The problem this site poses is one of mixed chemistry. One face of a helix offers two small alanines, a glutamine and a positively charged arginine. Beside it run strands whose exposed backbone can pair with a binder's own strand, flanked by aromatic rings, lysines and asparagines. A binder has to answer the charge, cover the rings and satisfy the backbone, all in one pose.

The target is a DUF995 domain-containing protein from Roseovarius azorensis; the sequence may be one domain of it. The binder is an 81-residue miniprotein. The structures and binding outcomes described here are all computed, not measured.

Target sequence: MRADWNIFDPEEQLVQGNIHKPDFDIASGKEQGLSLKRIDAQEVARMYFGKTWRWEDGHAYFGNNGALTATAENNSVGEGKWYVTGKGELCIEARWSSANYDSVDNKRCWAHAGDNSARIWQTPTSDMRAWHVFEPGKNLINGNPYARRFTHLKRKSDG

Starting binder sequence: MDETYRVLDAEIEQGDDFYTVTIFVESDDGDEFEATLLVFGVSPDGEPNTAVVREPDQPVFSAAALASLVRQAAEIAEAQR

Co-folded model of the target and the binder:
Amino acid sequence: MRADWNIFDPEEQLVQGNIHKPDFDIASGKEQGLSLKRIDAQEVARMYFGKTWRWEDGHAYFGNNGALTATAENNSVGEGKWYVTGKGELCIEARWSSANYDSVDNKRCWAHAGDNSARIWQTPTSDMRAWHVFEPGKNLINGNPYARRFTHLKRKSDG
Amino acid sequence: MDETYRVLDAEIEQGDDFYTVTIFVESDDGDEFEATLLVFGVSPDGEPNTAVVREPDQPVFSAAALASLVRQAAEIAEAQR
């Protein structure tokens, strides 16, 4: 059994309260009742580059050359890579560790789409029916403000 | 040692605040593939600030390889003017 830290689960932070789910055909290209259009890979990459994705118990920094550093619940740290697929899916492939647990590798990806009102929707690719509103202005902050916390926790996890 | 790559062809398109660098690349083993890099600038150390568009089964470039790829692409684009 993988150690599922649930540490890197931005969906829970981004869907607090009443989330509106679009009709279930968006991933198949058969949208029902909503005008969602997938966002180009270049625009997704631009959205995340040089930013930190922040949620309640963690954060992930999308650095240069696909470098990904993150911290999460239980003082765990993630190190790895980020990239965007040709379909505009943001992917994180990281090794997660803490002082108390062996490391575990994890891969997660999210698709992005825009609606008629210029809102951005996001869903994990593991469940293409779980679209939720994603607010880059609130959830993505410029730079890497948690770099020192990451370094501190990394030392403890290597320890 | 980092892997080395040879850029066989390149196209550079200027966007608003980045360049899209599309390259056709050959590895030391003779494998050929296409890669797309978004270049947002060059740091003071000369390292390109990039984000990578790739599929999961494509190679992951080291920082040194990315710098070499961007330089080679720029040389090809300059020579084609």

In the starting model, the binder's strand 4 lies at the centre. Its Thr50 and Val52 pair backbone to backbone with the target's Asn65 and Val84. On one side, binder Asp17 forms a salt bridge with target Arg46, while Phe18 and Phe40 pack against that same arginine. On the other, Arg54 packs on target Tyr83, Glu55 hydrogen-bonds to the backbone of Gly86, and Val60 rests on Lys81. This is the first reference; each candidate swaps two binder residues.

## Candidate 1: Pro48Gln and Pro56Leu

Pro48Gln, in strand 4, and Pro56Leu, in a loop, are together strongly disfavored by the calculation, so the reference stays. Pro48 uses its backbone to hydrogen-bond target Asn64, and Pro56 only grazes Tyr83 and Lys107. The candidate's complex is not modelled confidently enough to read new contacts. The old contacts do not explain so large a drop.

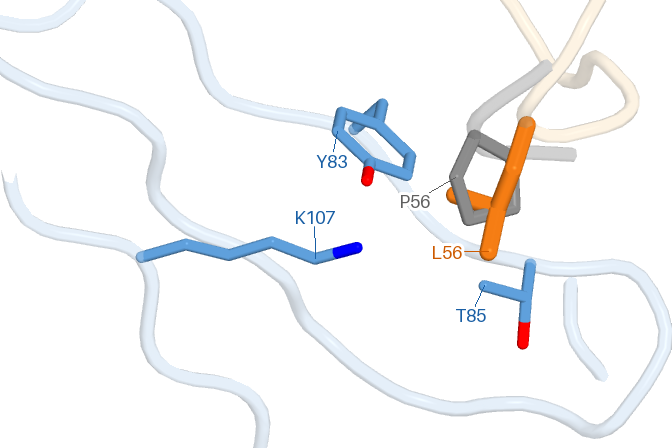
Close-up of Pro56Leu laid onto the earlier pose, with the old side chain gray, the new one orange and target residues Tyr83, Thr85 and Lys107 blue. Here and below, any dashes link polar atoms that lie close in one sampled model; a bond that most other predictions lack is treated as absent in the text.

## Candidate 2: Pro48Val and Leu66Ala

With Pro48Val in strand 4 and Leu66Ala in helix 1, predicted affinity is much lower, and the reference is kept. Leu66 packs on target Asn65 before the swap; afterwards the model gives no reliable placement. Alanine's smaller side chain may cover less of Asn65, but Pro48Val could equally be responsible.

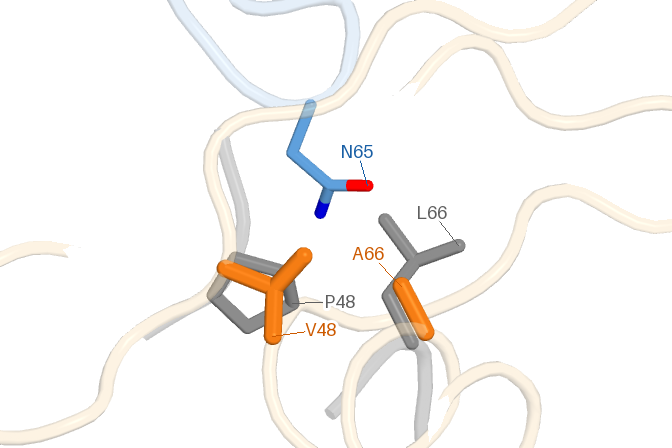
Close-up of Pro48Val and Leu66Ala, with target residue Asn65.

## Candidate 3: Asp17Glu and Phe18Tyr

Asp17Glu and Phe18Tyr, neighbors in a loop, are expected to enhance affinity, and both carry forward into a new reference. Glu17 keeps the salt bridge with target Arg46 and now packs on it too, while Tyr18 keeps the packing that Phe18 had. Elsewhere, the backbone of binder Phe61 gains a hydrogen bond to Asn65, and binder Asn49 loses its contacts with Asn64. Glutamate's longer side chain likely helps it cover Arg46 without giving up the charge pairing, though the two swaps cannot be separated.

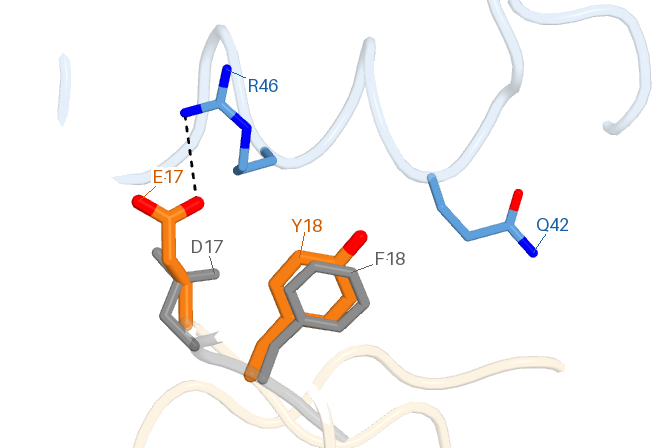
Close-up of Phe18Tyr and Asp17Glu, with target residues Gln42 and Arg46.

## Candidate 4: Tyr18Gln and Ala51Val

The modelled interaction gets much weaker with Tyr18Gln in the loop and Ala51Val in strand 4; neither is kept. In the reference, Tyr18 packs on target Arg46 and Ala51 packs on Trp82. No trustworthy pose shows what replaces them. Glutamine has no aromatic ring to lay against Arg46, which may be part of the loss, but the bulkier Val51 is an equally open suspect.

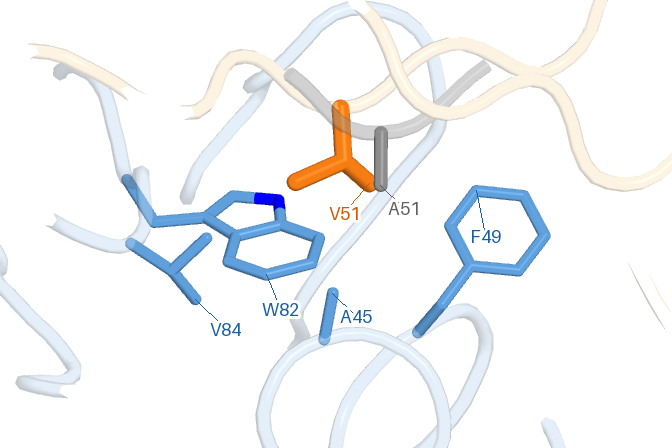
Close-up of Ala51Val, with target residues Ala45, Phe49, Trp82 and Val84.

## Candidate 5: Glu17Gln and Leu66Phe

Predicted affinity is lower with Glu17Gln in the loop and Leu66Phe in helix 1, so the reference is unchanged. Gln17 loses the salt bridge and nearly all contact with target Arg46, and Tyr18 no longer packs there either. Phe66 still packs on Asn65, but the backbone bond from Phe61 to Asn65 disappears. New contacts, including binder Phe40 on Ala45, do not make up for this in the prediction. A plausible reason is that glutamine is neutral and cannot pair with arginine's charge.

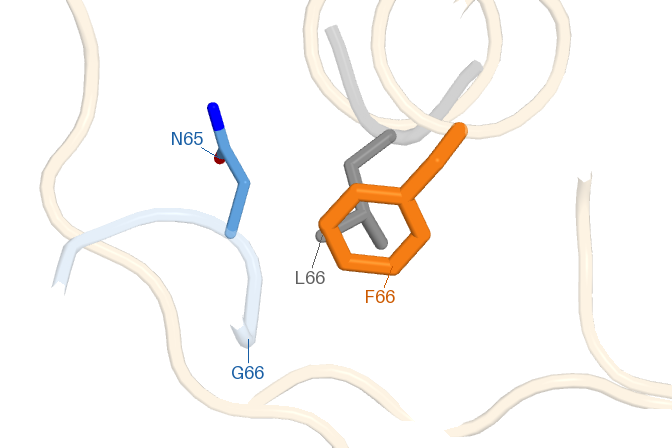
Close-up of Leu66Phe, with the old binder laid onto the new pose and target residues Asn65 and Gly66.

## Candidate 6: Pro48Lys and Asn49Ser

Pro48Lys and Asn49Ser, side by side in strand 4, are expected to reduce affinity severely, and the reference holds. Before the swaps, Pro48 makes its backbone bond to target Asn64, while binder Asn49 has only marginal contact with Phe49 and Asn64. The new arrangement is not predicted with confidence. Nothing in the earlier contacts accounts for the size of the loss.

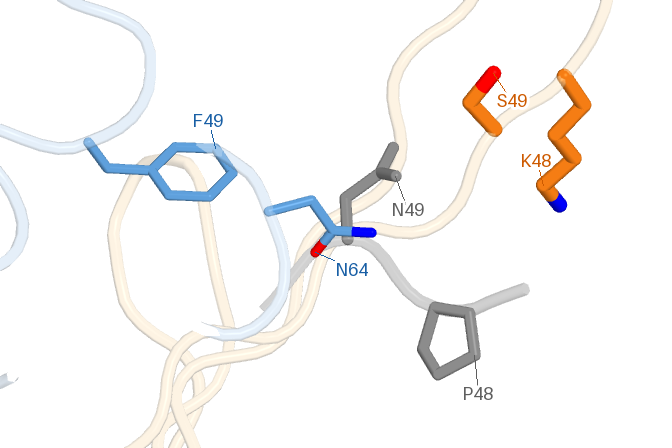
Close-up of Pro48Lys and Asn49Ser laid onto the earlier pose, with target residues Phe49 and Asn64.

## Candidate 7: Tyr18Asp and Leu66Val

Tyr18Asp in the loop, combined with Leu66Val in helix 1, is strongly disfavored by the calculation and goes no further. Tyr18 packs on target Arg46 and Leu66 on Asn65 in the reference; the candidate has no dependable pose to compare. Loss of the aromatic ring beside Arg46 is one possible reason, with Leu66Val as a second.

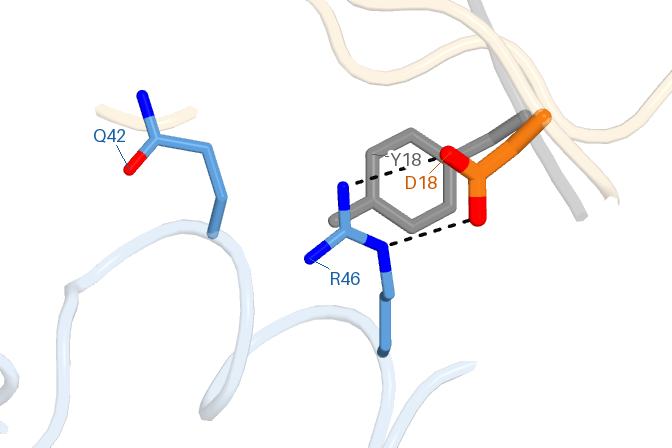
Close-up of Tyr18Asp, with target residues Gln42 and Arg46.

## Candidate 8: Phe40Leu and Glu55Ala

For Phe40Leu in strand 3 and Glu55Ala in a loop, predicted affinity is far lower, leaving the reference in place. Phe40 packs on target Arg46 and Phe49, and the side chain of Glu55 hydrogen-bonds to the backbone of Gly86. The model does not settle on a clear replacement for either contact. Alanine cannot make that side-chain hydrogen bond, which probably contributes, but Phe40Leu may matter as well.

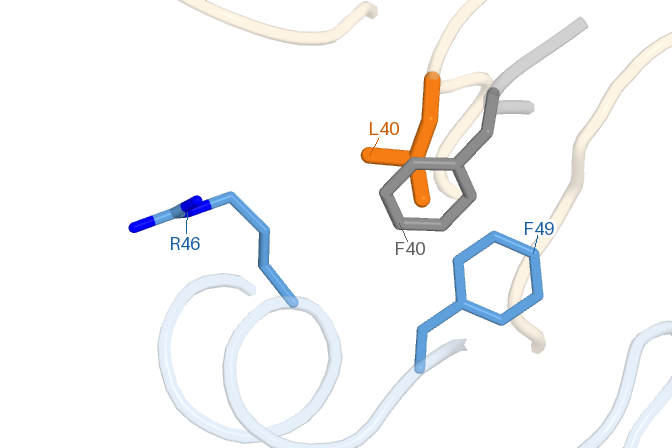
Close-up of Phe40Leu, with target residues Arg46 and Phe49.

## Candidate 9: Thr20Ala and Pro48Tyr

Thr20Ala in strand 2 and Pro48Tyr in strand 4 are favored by the calculation, and the reference now includes both. Thr20 has no steady target contact, and Ala20 merely brushes Gln42. Tyr48 preserves the backbone bond to target Asn64. Nearby, Tyr18 gains a hydrogen bond to Gln42 and Ala51 packs on Phe49, while Leu66 loses its packing on Asn65. The gains fit the better prediction, but the contacts do not show how either swap produces them.

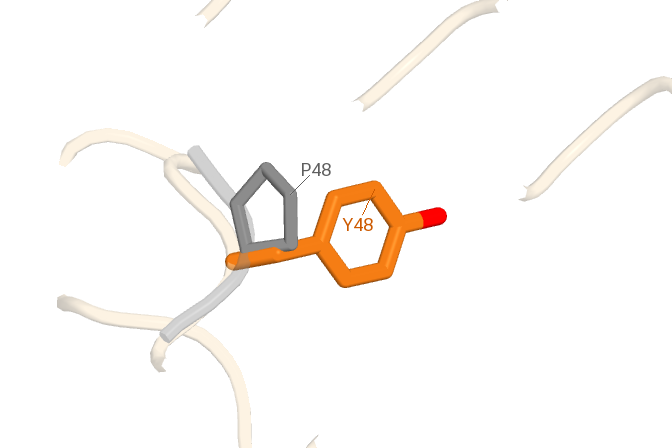
Close-up of Pro48Tyr, where no target residue is close enough to be drawn.

## Candidate 10: Phe40Tyr and Ser62Trp

The modelled interaction becomes much weaker with Phe40Tyr in strand 3 and Ser62Trp in a loop, and the reference survives. Tyr40 keeps Phe40's packing on target Arg46 and Phe49, and its side chain even adds a hydrogen bond to the backbone of Arg46. Trp62 trades a faint touch on Asn65 for one on Lys81. However, the whole pose shifts: Tyr18 loses both Gln42 and Arg46, and Ala51 leaves Phe49, while Arg54 gains a salt bridge with Glu93. The bulk of Trp62 may drive the shift, though Tyr40 is not ruled out.

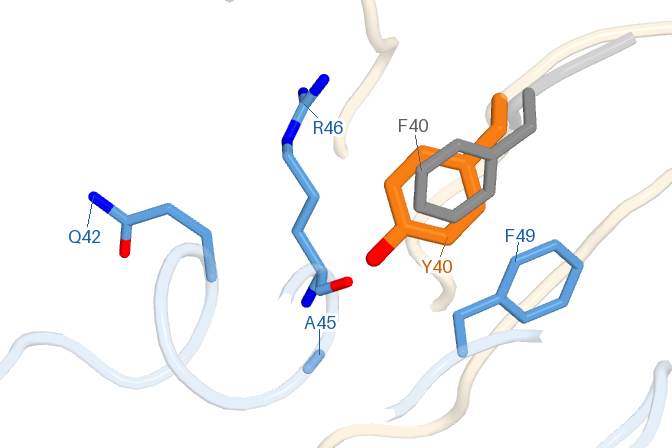
Close-up of Phe40Tyr, with target residues Gln42, Ala45, Arg46 and Phe49.

## Candidate 11: Tyr48Pro and Asn49Asp

Tyr48Pro, which restores the original residue, and Asn49Asp beside it in strand 4 lower the predicted affinity; the reference keeps Tyr48 and Asn49. The backbone bond from position 48 to target Asn64 persists, and Asp49 touches Phe49 and Asn64 as lightly as binder Asn49 did. Leu66 even regains its packing on Asn65. The contacts therefore do not explain the decline.

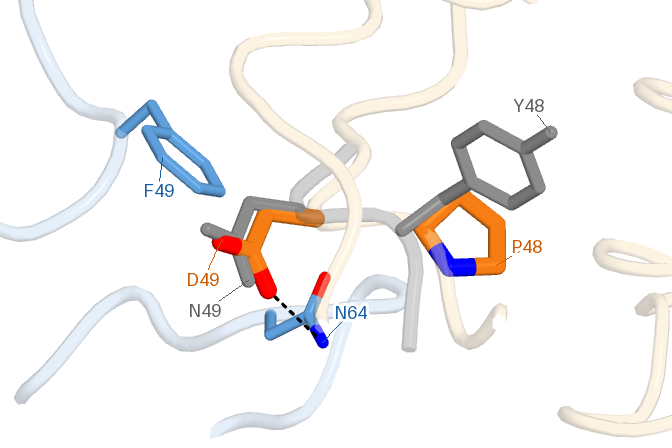
Close-up of Tyr48Pro and Asn49Asp, with target residues Phe49 and Asn64.

## Candidate 12: Glu17Asp and Tyr48Trp

Glu17Asp in the loop and Tyr48Trp in strand 4 are expected to reduce affinity by a large margin, so neither enters the reference. Glu17 both packs on and forms a salt bridge with target Arg46, and Tyr48 holds Asn64 through its backbone. What follows the swaps cannot be read from an uncertain model. Aspartate is shorter and may cover Arg46 less well, but Trp48 could also be at fault.

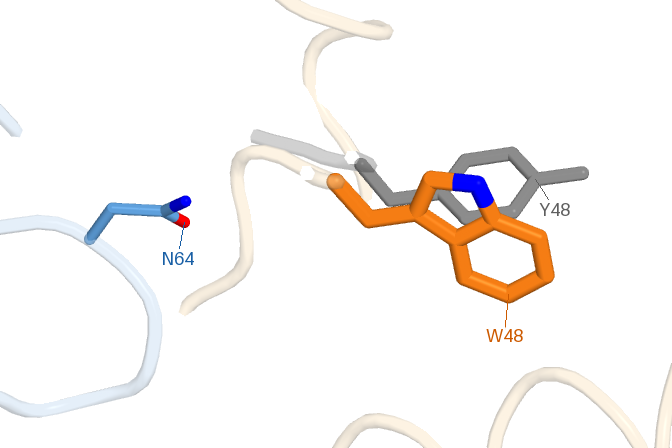
Close-up of Tyr48Trp, with target residue Asn64.

## Candidate 13: Glu17Trp and Phe40Leu

Predicted affinity falls with Glu17Trp in the loop and Phe40Leu in strand 3, and the reference is retained. Trp17 packs broadly, on target Gln42, Glu43 and Arg46, but has no charge to pair with the arginine. Leu40 keeps Phe49, gains Ala45 and loses Arg46. The pose shifts: Tyr18 leaves Arg46, Ala51 leaves Phe49 and Val53 leaves Ala41, against new contacts from Val52 to Tyr83 and Arg54 to Glu93. The lost charge pairing is a likely contributor.

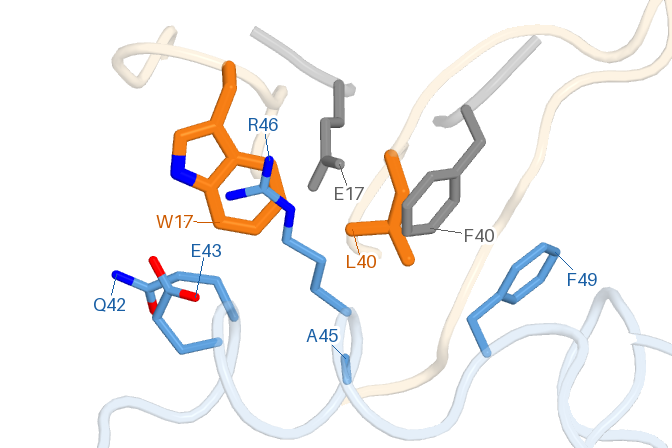
Close-up of Phe40Leu and Glu17Trp, with target residues Gln42, Glu43, Ala45, Arg46 and Phe49.

## Candidate 14: Glu47Ser and Val60Trp

Glu47Ser in strand 4 and Val60Trp in a loop bring higher predicted affinity, and together they update the reference. Glu47 barely meets target Asn64, and Ser47 has no steady contact at all. Val60 packs only on Lys81, whereas Trp60 spreads across Gly66, Lys81 and Tyr83. Tryptophan's large aromatic surface probably helps, although Glu47Ser may have a share.

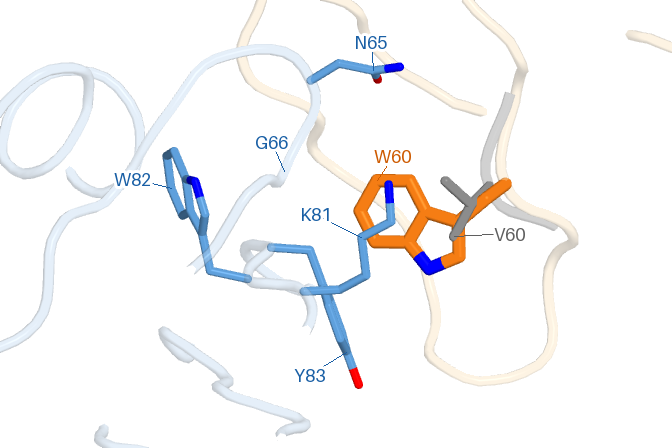
Close-up of Val60Trp, with the old binder laid onto the new pose and target residues Asn65, Gly66, Lys81, Trp82 and Tyr83.

## Candidate 15: Thr36Val and Trp60Val

Thr36Val in strand 3 and Trp60Val in the loop are heavily disfavored by the calculation, and the reference keeps Trp60. Position 36 only skims target Gln42 with either residue. Val60 holds on to Lys81 but gives up Gly66 and Tyr83. The smaller side chain's lost coverage is a reasonable explanation, with some doubt left by Thr36Val.

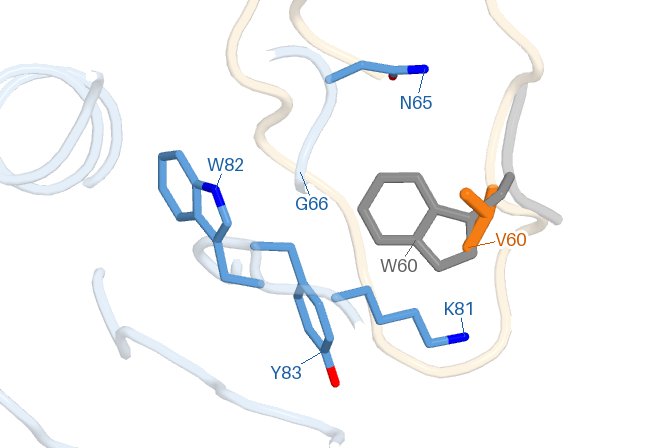
Close-up of Trp60Val, with target residues Asn65, Gly66, Lys81, Trp82 and Tyr83.

## Candidate 16: Glu55Asp and Leu66Gln

The modelled interaction weakens with Glu55Asp in the loop and Leu66Gln in helix 1, and the reference does not change. Asp55 keeps the negative charge but loses the hydrogen bond to the backbone of target Gly86. Gln66 gains packing on Asn65 and a side-chain bond to its backbone, and Tyr48 and Asn49 also gain polar contacts. Against that, Ala51 leaves Phe49 and the backbone of Phe61 releases Asn65. Aspartate may simply be too short to serve Gly86 well.

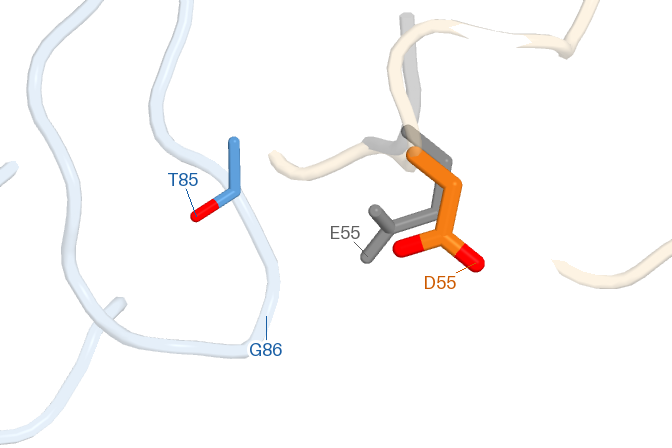
Close-up of Glu55Asp, with target residues Thr85 and Gly86.

## Candidate 17: Glu17Asp and Arg54Leu

With Glu17Asp and Arg54Leu, both in loops, predicted affinity drops sharply, and the reference remains. Asp17 keeps the salt bridge with target Arg46 but not the packing. Leu54 still packs on Tyr83 and pairs through its backbone with Val84. Tyr18 loses Gln42 and Arg46, and Ala51 loses Phe49, despite several new contacts elsewhere. Aspartate's shorter reach may loosen the grip on Arg46, while any cost of Arg54Leu is not visible in its own contacts.

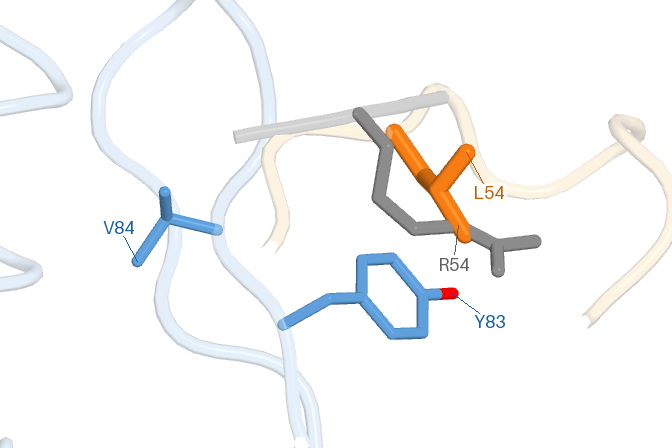
Close-up of Arg54Leu, with target residues Tyr83 and Val84.

## Candidate 18: Thr36Val and Arg54Leu

Thr36Val in strand 3 and Arg54Leu in the loop are predicted to cost a great deal of affinity, and the reference stands. Val36 loses even the faint touch on target Gln42. Leu54 keeps its backbone pairing with Val84 but no longer packs on Tyr83. Tyr18 loses its bond to Gln42, Ala51 its packing on Phe49, and Phe61 its backbone bond to Asn65. Leucine's shorter, uncharged side chain may suit this spot less well than arginine, though Thr36Val is also involved.

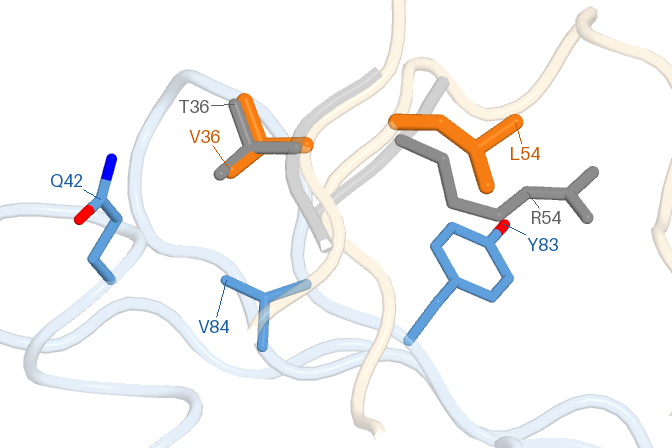
Close-up of Arg54Leu and Thr36Val, with target residues Gln42, Tyr83 and Val84.

## The final design

The best design is the reference set by candidate 14. It differs from the start by Asp17Glu, Phe18Tyr, Thr20Ala, Glu47Ser, Pro48Tyr and Val60Trp, and its predicted affinity is far higher.

Final binder sequence: MDETYRVLDAEIEQGDEYYAVTIFVESDDGDEFEATLLVFGVSPDGSYNTAVVREPDQPWFSAAALASLVRQAAEIAEAQR

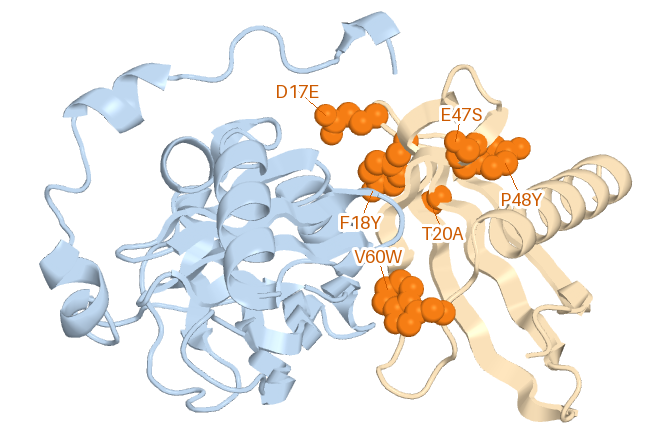
The whole final complex, with the target pale blue, the binder pale orange and the side chains that differ from the start shown as orange spheres.

## What this target wants from a binder

Every candidate changes two residues, so these lessons are leanings, not isolated effects.

Around target Arg46, the predictions favor a negative charge with reach: glutamate at position 17, ahead of aspartate, glutamine or tryptophan. Beside it they favor an aromatic ring at 18, with tyrosine also able to bond Gln42, and phenylalanine at 40. Leucine or tyrosine at 40 appears only in losing pairs.

Along the target's strands, the predictions favor keeping the backbone pairing of Thr50 and Val52, with small Ala51 between them. Tyrosine is favored at 48, for reasons the contacts do not reveal. Arginine at 54 and glutamate at 55 seem best left alone: the first covers Tyr83, the second reaches the backbone of Gly86.

Over Gly66, Lys81 and Tyr83, a broad aromatic side chain is favored: the pair that brings tryptophan in at 60 gains, and the pair that takes it out loses. At 66, none of the four replacements for leucine is in a winning pair, so keeping leucine is the cautious choice.

The predictions advise against trimming side chains that reach the target, neutralizing the charge facing Arg46, and counting new contacts as gains when the pose shifts and older ones are lost.